# Shaping a minibinder against human LSm3

A phenylalanine on a strand of human LSm3 (U6 snRNA-associated Sm-like protein) offers a binder both an aromatic ring to pack against and a backbone to hydrogen-bond with. Here an 87-residue minibinder covers it and the neighboring strands. However believable they look, all the structures and binding effects below are computed predictions, not measurements.

Target sequence: ADDVDQQQTTNTVEEPLDLIRLSLDERIYVKMRNDRELRGRLHAYDQHLNMILGDVEETVTTIEIDEETYEEIYKSTKRNIPMLFVRGDGVVLVAPPLRVG

Starting binder: SARLRTMLMIVRGYENNELVVMELDADDLEALYNLIKMLLEMAEKYRRELYDKFSDEDRRILEEIIAISKRLVVRLKKEVEEIRAAQ

Modelled complex:
């Protein structure tokens, strides 16, 4: 029943927990400290931003230095994770995902 | 209800080893324990306060959430205690 989706809301979306609450059962973007970006459906969360995400697209970016030119080389790897537990202390930013078709 | 189906998917997924955890130290395991415990407490609150409003299907889903979550909480609490005692 839809009444299990009731949650108390605040009037601002700028606080991380306010965005998280509005994103329950919706897609969300999560930036992690370790150069990981996550796009997935928010299944559950707590006040410490520990989260369970579903249908996750994980992007990991690493920076390598070219030994000859000393230029930075950015490499990205993507993988899909059906269900993922996220530790809140590693979260840098939460946001609505970009909608690109 | 979509929310109850999501809660069931979480706890079934964890019980079936389908939940990916990136690093699993004692603090990670305790955070997961607390989150599963929160889901159990929410489900028990729904049973106390909203049961009469649920369809028969949602009642069955709710009872399954509670049963699975109770097993997971017991297992996780034990695992956290074991790791803490070894430190």
């Amino acid at each position: 029943a839809d009444d299990v989706d009731q949650q108390q809301t605040t009037n601002t979306v700028e606080e991380p927990l306010d965005l998280i609450r509005l994103s329950l059962d919706e897609r969300i973007y999560v930036k992690m400290r370790n150069d990981r970006e996550l796009r997935g459906r928010l299944h559950a969360y707590d006040q410490h931003l520990n989260m369970i995400l579903g249908d996750v697209e994980e992007t990991v970016t690493t920076i390598e230095i070219d030994e000859e030119t000393y230029e930075e080389i950015y490499k990205s790897t993507k993988r899909n994770i059906p269900m993922l537990f996220v530790r809140g202390d590693g979260v840098v930013l939460v946001a609505p995902p970009l909608r690109v078709g | 209800s979509a929310r109850l189906r999501t809660m069931l998917m979480i706890v079934r997924g964890y019980e079936n080893n389908e939940l990916v955890v990136m690093e699993l130290d004692a603090d990670d395991l305790e955070a997961l324990y607390n989150l599963i415990k929160m889901l159990l407490e929410m489900a028990e609150k729904y049973r106390r306060e909203l049961y009469d409003k649920f369809s028969d299907e949602d009642r069955r889903i709710l009872e399954e959430i509670i049963a699975i979550s109770k097993r997971l909480v017991v297992r996780l609490k034990k695992e956290v205690e074991e790791i803490r005692a070894a430190q």

At the start, the binder's helix 1 lies over target His43, its loop pairs with the backbone of target Met83 and Phe85, and helix 2 reaches from target Arg87 to Asp46. Each design is made from, and compared with, the best one so far, called the reference.

## Helix 3 and the Met83 contact

Changing binder isoleucine 65 to valine is predicted to be harmless, with no gain, so the reference stays. This helix 3 position has no lasting contact with LSm3 with either side chain.

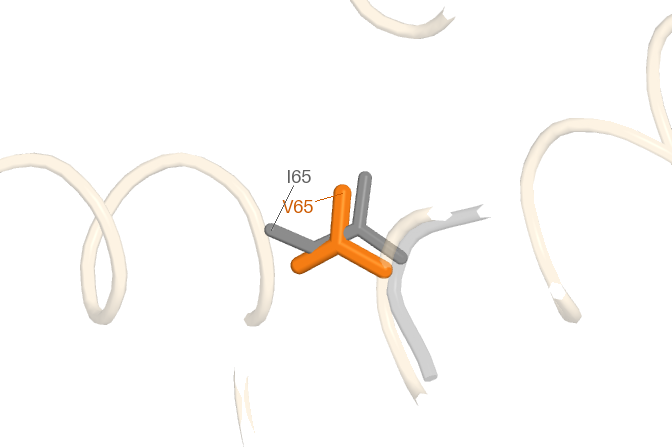
Isoleucine 65 (gray) to valine (orange), with no target residue (blue in other close-ups) near enough to draw. These views use one predicted model apiece and draw its polar contacts as dashes; the description keeps to bonds found in a majority of the models.

The next design combines glycine 13 to alanine, leucine 62 to valine, isoleucine 65 to valine and isoleucine 83 to leucine. The predicted effect is slightly positive, and all four enter the reference. In helix 1, alanine rests against target Met83, which glycine only grazed. The other three sit in helix 3, off the interface. The added methyl group might help, but the gain cannot be assigned to one mutation.

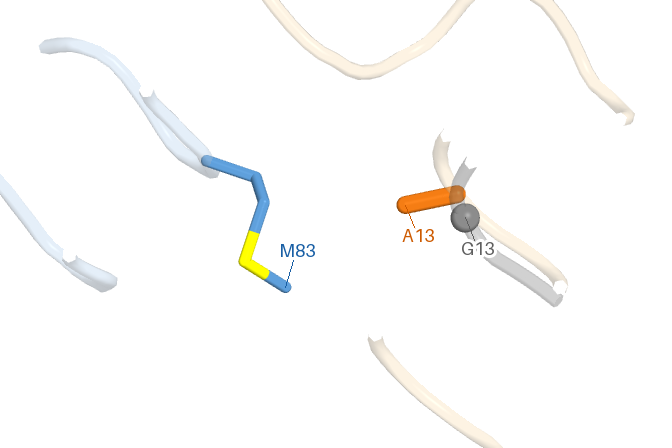
Glycine 13 to alanine, beside target Met83.

Mutating arginine 60 to alanine is expected to neither help nor hurt, and it is dropped. Neither residue engages the target from this spot on helix 3.

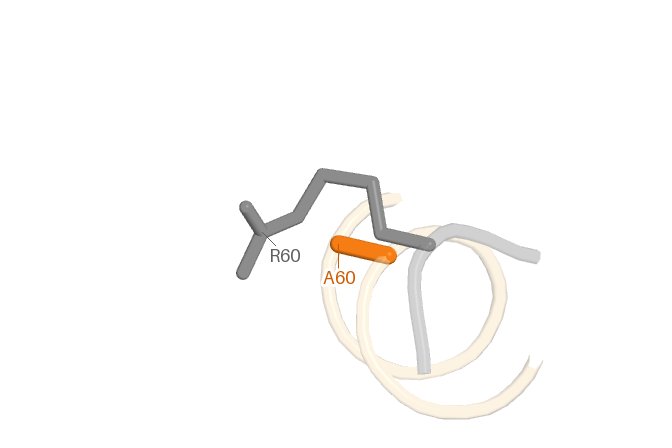
Arginine 60 to alanine, with no target residue nearby.

## Helix 2 and the loop before it

The calculation is indifferent to changing leucine 32 to tyrosine, so leucine stays. From helix 2, tyrosine keeps the contact with target Phe85 and also reaches Ile52. Meanwhile, binder Leu19 loses Ile52, and binder Asp27 and Ala31 lose target Arg87, so the changes may cancel.

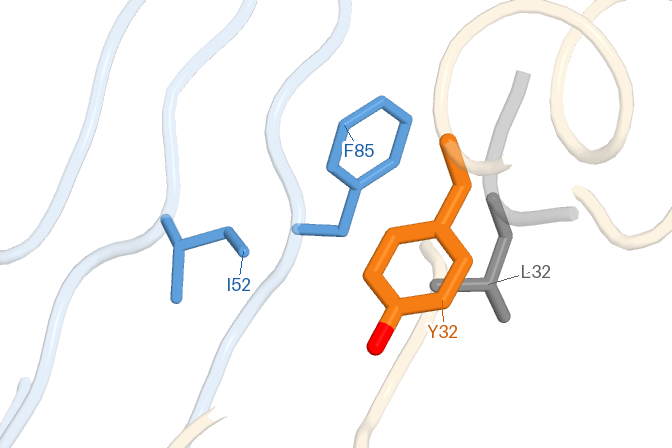
Leucine 32 to tyrosine, with target Ile52 and Phe85.

One position along, tyrosine 33 to arginine is predicted to improve binding and joins the reference. Neither side chain holds a steady contact with LSm3, so the contacts do not explain the gain.

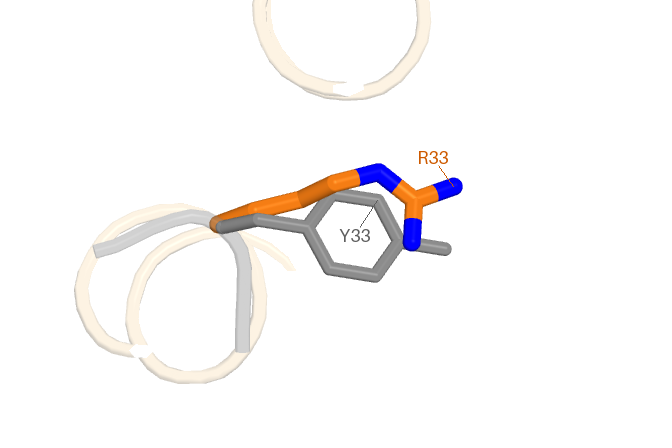
Tyrosine 33 to arginine, with no target residue in range.

In the binder's loop, leucine 24 to glutamate is slightly favored by the calculation and is carried forward. This position also stays off the target. Binder Ala31 now touches target Phe85, which suggests an indirect effect without establishing one.

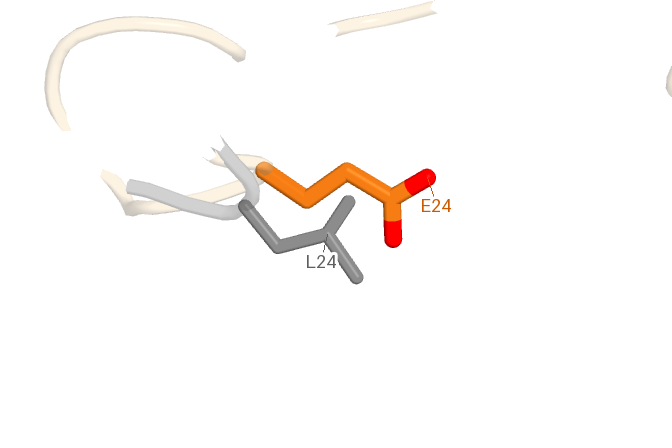
Binder leucine 24 to glutamate, with no target residue close by.

## The His43 patch and the interface rim

Changing isoleucine 10 to glutamine is predicted to impair binding severely. In helix 1, isoleucine lies against target His43 and Ile52. Glutamine keeps both neighbors and adds Met83, so the likely problem is chemistry: its amide gives up water to sit in a largely nonpolar patch, with no hydrogen bond to the target in return.

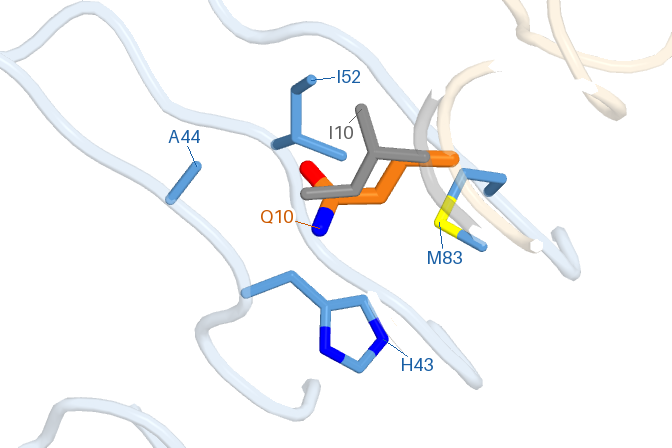
Isoleucine 10 to glutamine, among target His43, Ala44, Ile52 and Met83.

For isoleucine 10 to threonine, the predicted effect is negative too, though less so. Threonine hydrogen-bonds to target His43 and still touches Ile52. Its branched shape resembles isoleucine, which may limit the damage, but the bond apparently cannot replace the missing hydrocarbon. Isoleucine stays.

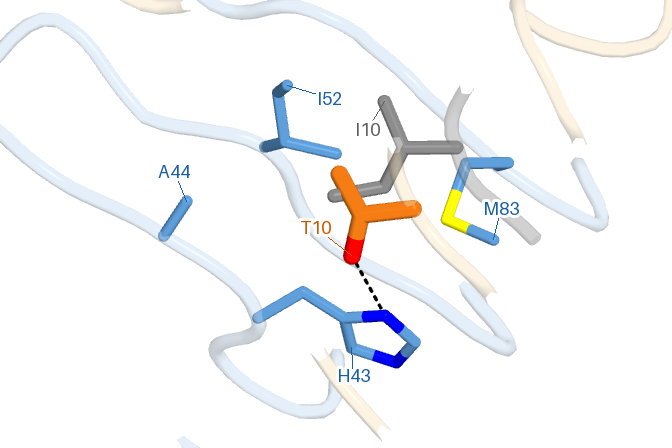
Isoleucine 10 to threonine, among target His43, Ala44, Ile52 and Met83.

Together, arginine 3 to histidine, methionine 9 to glycine, methionine 22 to tryptophan and methionine 38 to lysine are expected to hurt, and none is kept. In helix 1, His3 loses arginine's salt bridge to target Asp25 and its hydrogen bond to the His43 backbone, while Gly9 leaves target His43 and only brushes Met83.

The other two gain partners. In the loop, Trp22 spreads from target Leu84 onto Met32, Arg36 and Leu38 and hydrogen-bonds to Glu58. In helix 2, Lys38 forms salt bridges with target Asp18 and Asp46. The helix 1 losses may outweigh these additions, especially as glycine tends to destabilize helices, but no mutation is isolated here.

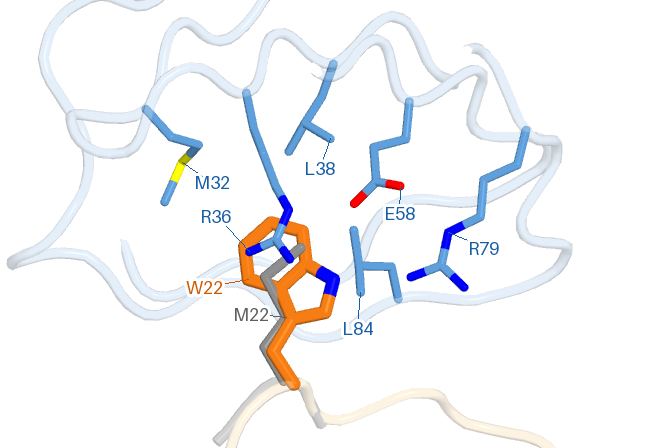
Methionine 22 to tryptophan near target Met32, Arg36, Leu38, Glu58 and Leu84, with the old binder overlaid on the new pose.

## Around Phe85 and Ile52

Swapping binder leucine 32 to isoleucine has a neutral predicted effect and is not adopted. Both isomers lean on target Phe85, whose ring seems to accept either branching pattern.

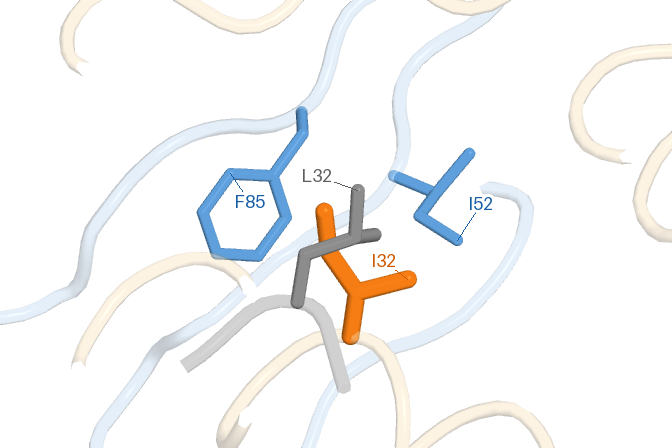
Leucine 32 to isoleucine, with target Ile52 and Phe85.

At the same position, leucine 32 to tryptophan is strongly disfavored by the calculation and is discarded. Like tyrosine, tryptophan touches target Ile52 and Phe85, but now the binder shifts, and its Arg3 trades target Leu24, Asp25 and His43 for Glu15, Leu19 and Leu22. Since tyrosine is tolerated, the trouble is probably the bulk of the double ring rather than aromatic character.

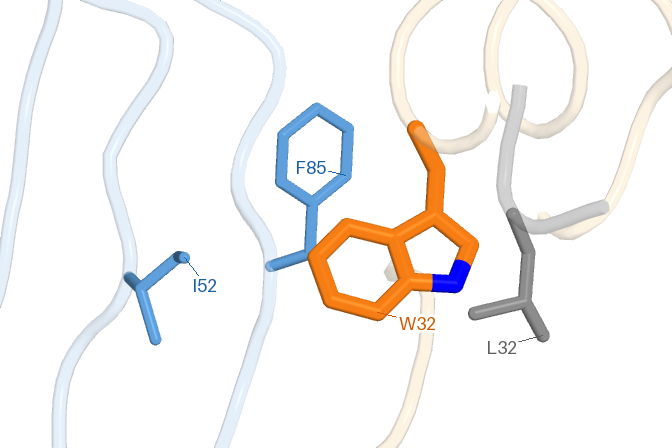
Leucine 32 to tryptophan, with target Ile52 and Phe85.

Combining isoleucine 10 to histidine, leucine 19 to tyrosine, aspartate 27 to tyrosine and leucine 35 to tryptophan is predicted to be very harmful. No reliable pose emerges, so the new contacts are unknown. In the reference, which stays, binder Ile10, Leu19 and Leu35 converge on target Ile52, and the Asp27 backbone bonds to target Arg87. Crowding several rings around Ile52 is a plausible cause, though individual effects cannot be separated.

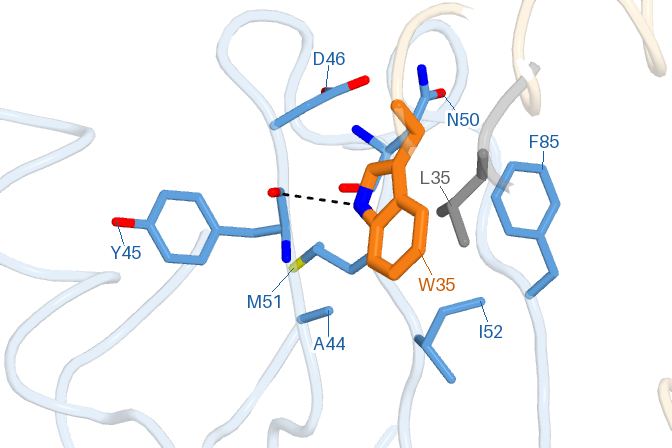
Leucine 35 to tryptophan, with target residues including Asn50, Met51 and Ile52.

Changing the loop's leucine 19 to methionine is expected to make little difference, and leucine is retained. Methionine holds target Ile52 and Met83 but lets go of Leu84 and Phe85. The pose shifts, with binder Arg3 losing its usual partners and Ser1 meeting the target's N-terminus, perhaps in compensation.

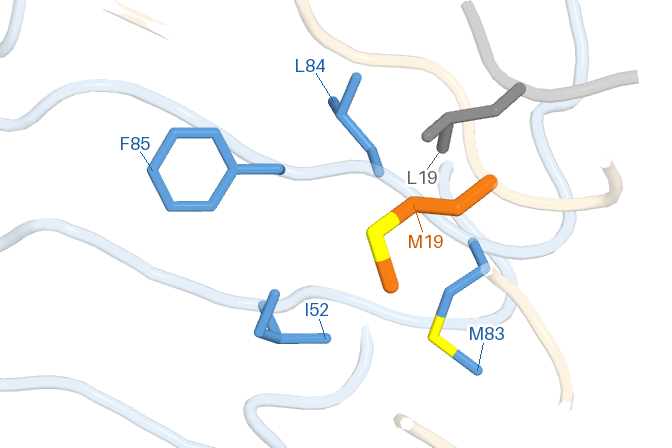
Leucine 19 to methionine, facing target Ile52, Met83, Leu84 and Phe85.

## The periphery and the Met83 strand

A design with glutamate 41 to lysine, phenylalanine 54 to leucine, alanine 67 to glutamate and valine 80 to isoleucine is neither favored nor disfavored by the calculation, and is set aside. Leu54, in the loop after helix 2, just grazes target Ala1. The others, in helices 2 and 3, have no persistent target contact before or after.

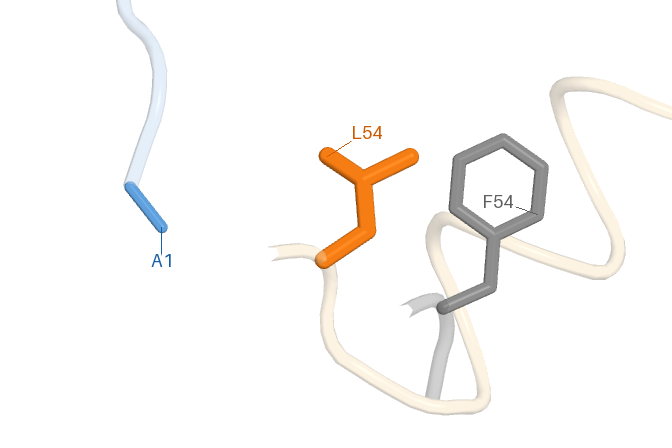
Phenylalanine 54 to leucine, near target Ala1.

Reverting alanine 13 to glycine is predicted to be harmless, though the reference keeps alanine. Packing against target Met83 fades to a light touch with no evident penalty. The methyl group alone is therefore unlikely to explain the slight gain when alanine was introduced.

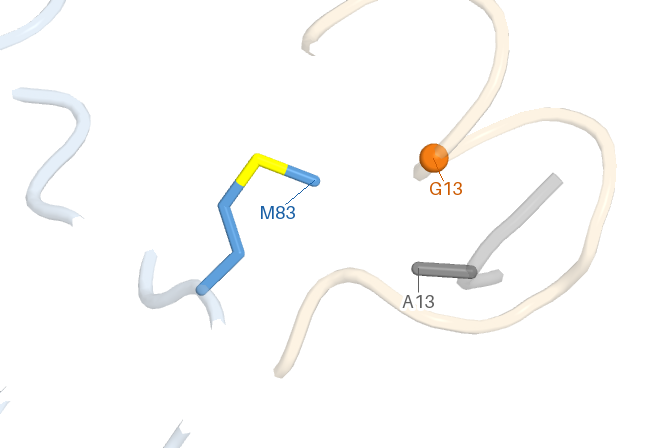
Alanine 13 to glycine, beside target Met83.

For arginine 59 to lysine, the predicted effect is neutral, and arginine stays. The mutation preserves a positive charge at a helix 3 position with no regular target partner.

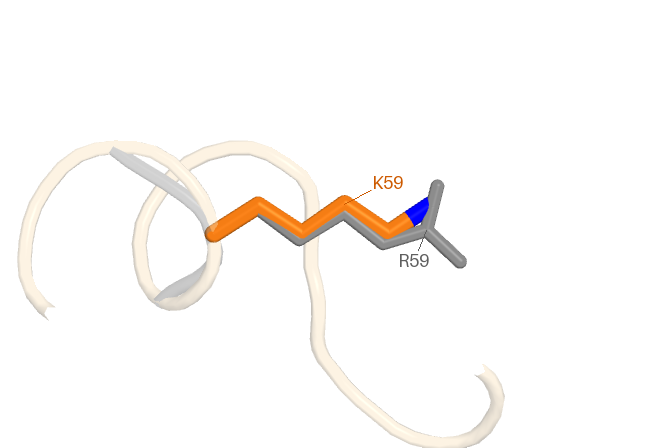
Arginine 59 to lysine, with the old binder overlaid on the new pose and no target residue nearby.

Mutating methionine 9 to leucine is predicted to leave binding about the same and is not kept. Leucine maintains helix 1's packing on target Met83 but no longer reaches His43, suggesting that this particular His43 contact is dispensable.

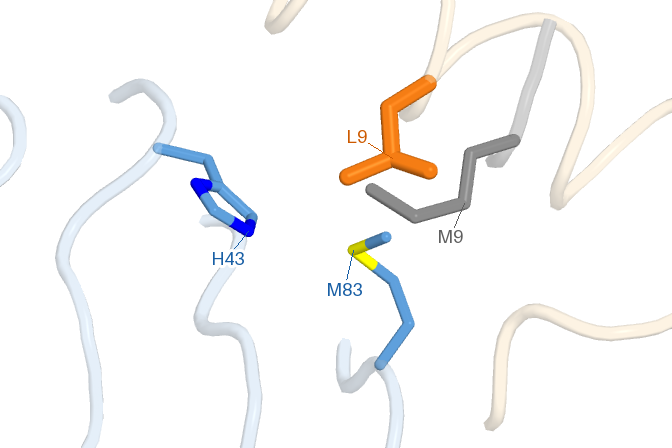
Methionine 9 to leucine, with target His43 and Met83.

The combination of alanine 13 to glycine, leucine 35 to phenylalanine, leucine 50 to asparagine and phenylalanine 54 to tyrosine is predicted to impair binding, so the reference stands. Binder Leu35 sits on target Asn50, Met51 and Ile52. Phenylalanine loses Met51 and adds Ala44, Tyr45, Asp46 and Phe85, while binder Arg3 loses its usual contacts.

Gly13 again only skims target Met83, which is harmless alone. The ring at 35 may fit poorly, or the binder's polar Asn50 may unsettle helix 2, although neither it nor Tyr54 steadily contacts the target. This design cannot distinguish these possibilities.

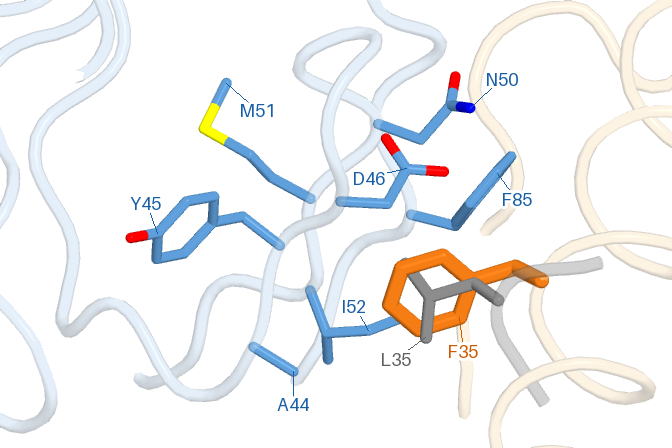
Leucine 35 to phenylalanine, with target residues including Tyr45, Asn50, Met51, Ile52 and Phe85.

Changing valine 20 to tryptophan is expected to neither help nor hurt, and valine remains. Both loop residues lie against target Ile81 and Leu84 and make backbone hydrogen bonds with Met83 and Phe85. Those bonds use no side-chain atoms, which may explain why such a large substitution is tolerated.

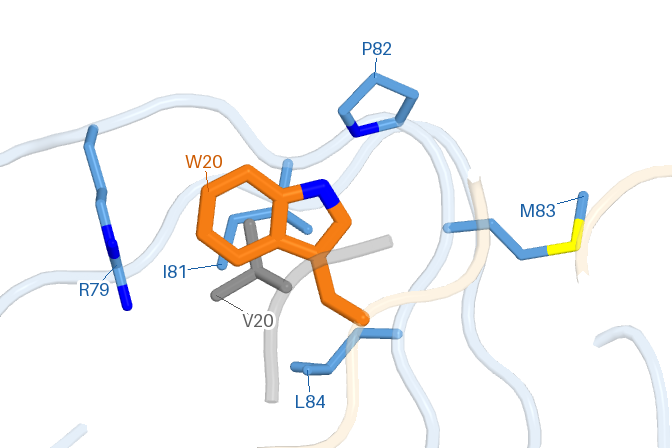
Valine 20 to tryptophan, alongside target Arg79, Ile81, Pro82, Met83 and Leu84.

## The whole interface

The best design carries glycine 13 to alanine, leucine 24 to glutamate, tyrosine 33 to arginine, leucine 62 to valine, isoleucine 65 to valine and isoleucine 83 to leucine. The calculation strongly favors it over the start and models its interface with confidence.

Final binder: SARLRTMLMIVRAYENNELVVMEEDADDLEALRNLIKMLLEMAEKYRRELYDKFSDEDRRIVEEVIAISKRLVVRLKKEVEELRAAQ

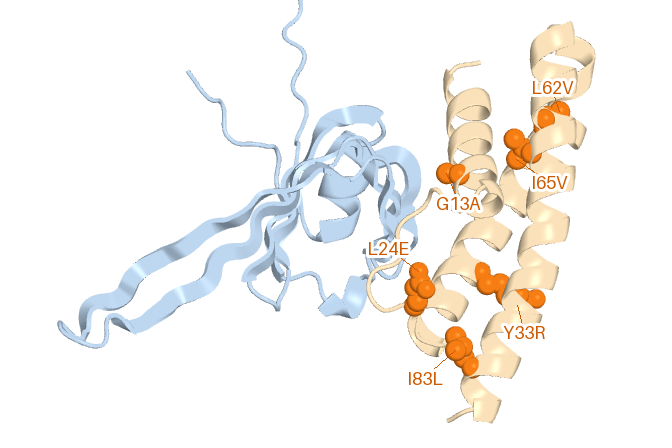
The final complex, with LSm3 pale blue, the binder pale orange and side chains that differ from the start as orange spheres.

Of these mutations, only Ala13 steadily touches LSm3. The predictions favor arginine at binder position 33 and, slightly, glutamate at 24, for reasons the contacts leave open.

At the interface itself, they favor medium-sized nonpolar side chains around target His43, Ile52 and Phe85. Binder position 10 is the clearest case, with isoleucine preferred over threonine and glutamine. Position 32 accepts leucine, isoleucine or tyrosine, and positions 9 and 19 take leucine or methionine. Leucine is the safest choice at 35, although its replacements appear only in combinations.

Binder position 20 supplies backbone pairing as either valine or tryptophan. At the edges, binder Arg3 and Asp28 form salt bridges with target Asp25 and Arg87 respectively, though the Arg3 bridge can disappear without a predicted cost.

The predictions argue against polar residues at 10, tryptophan at 32 and several large rings at once around target Ile52. They favor preserving the compact hydrophobic fit over adding bulk simply to touch more of the target.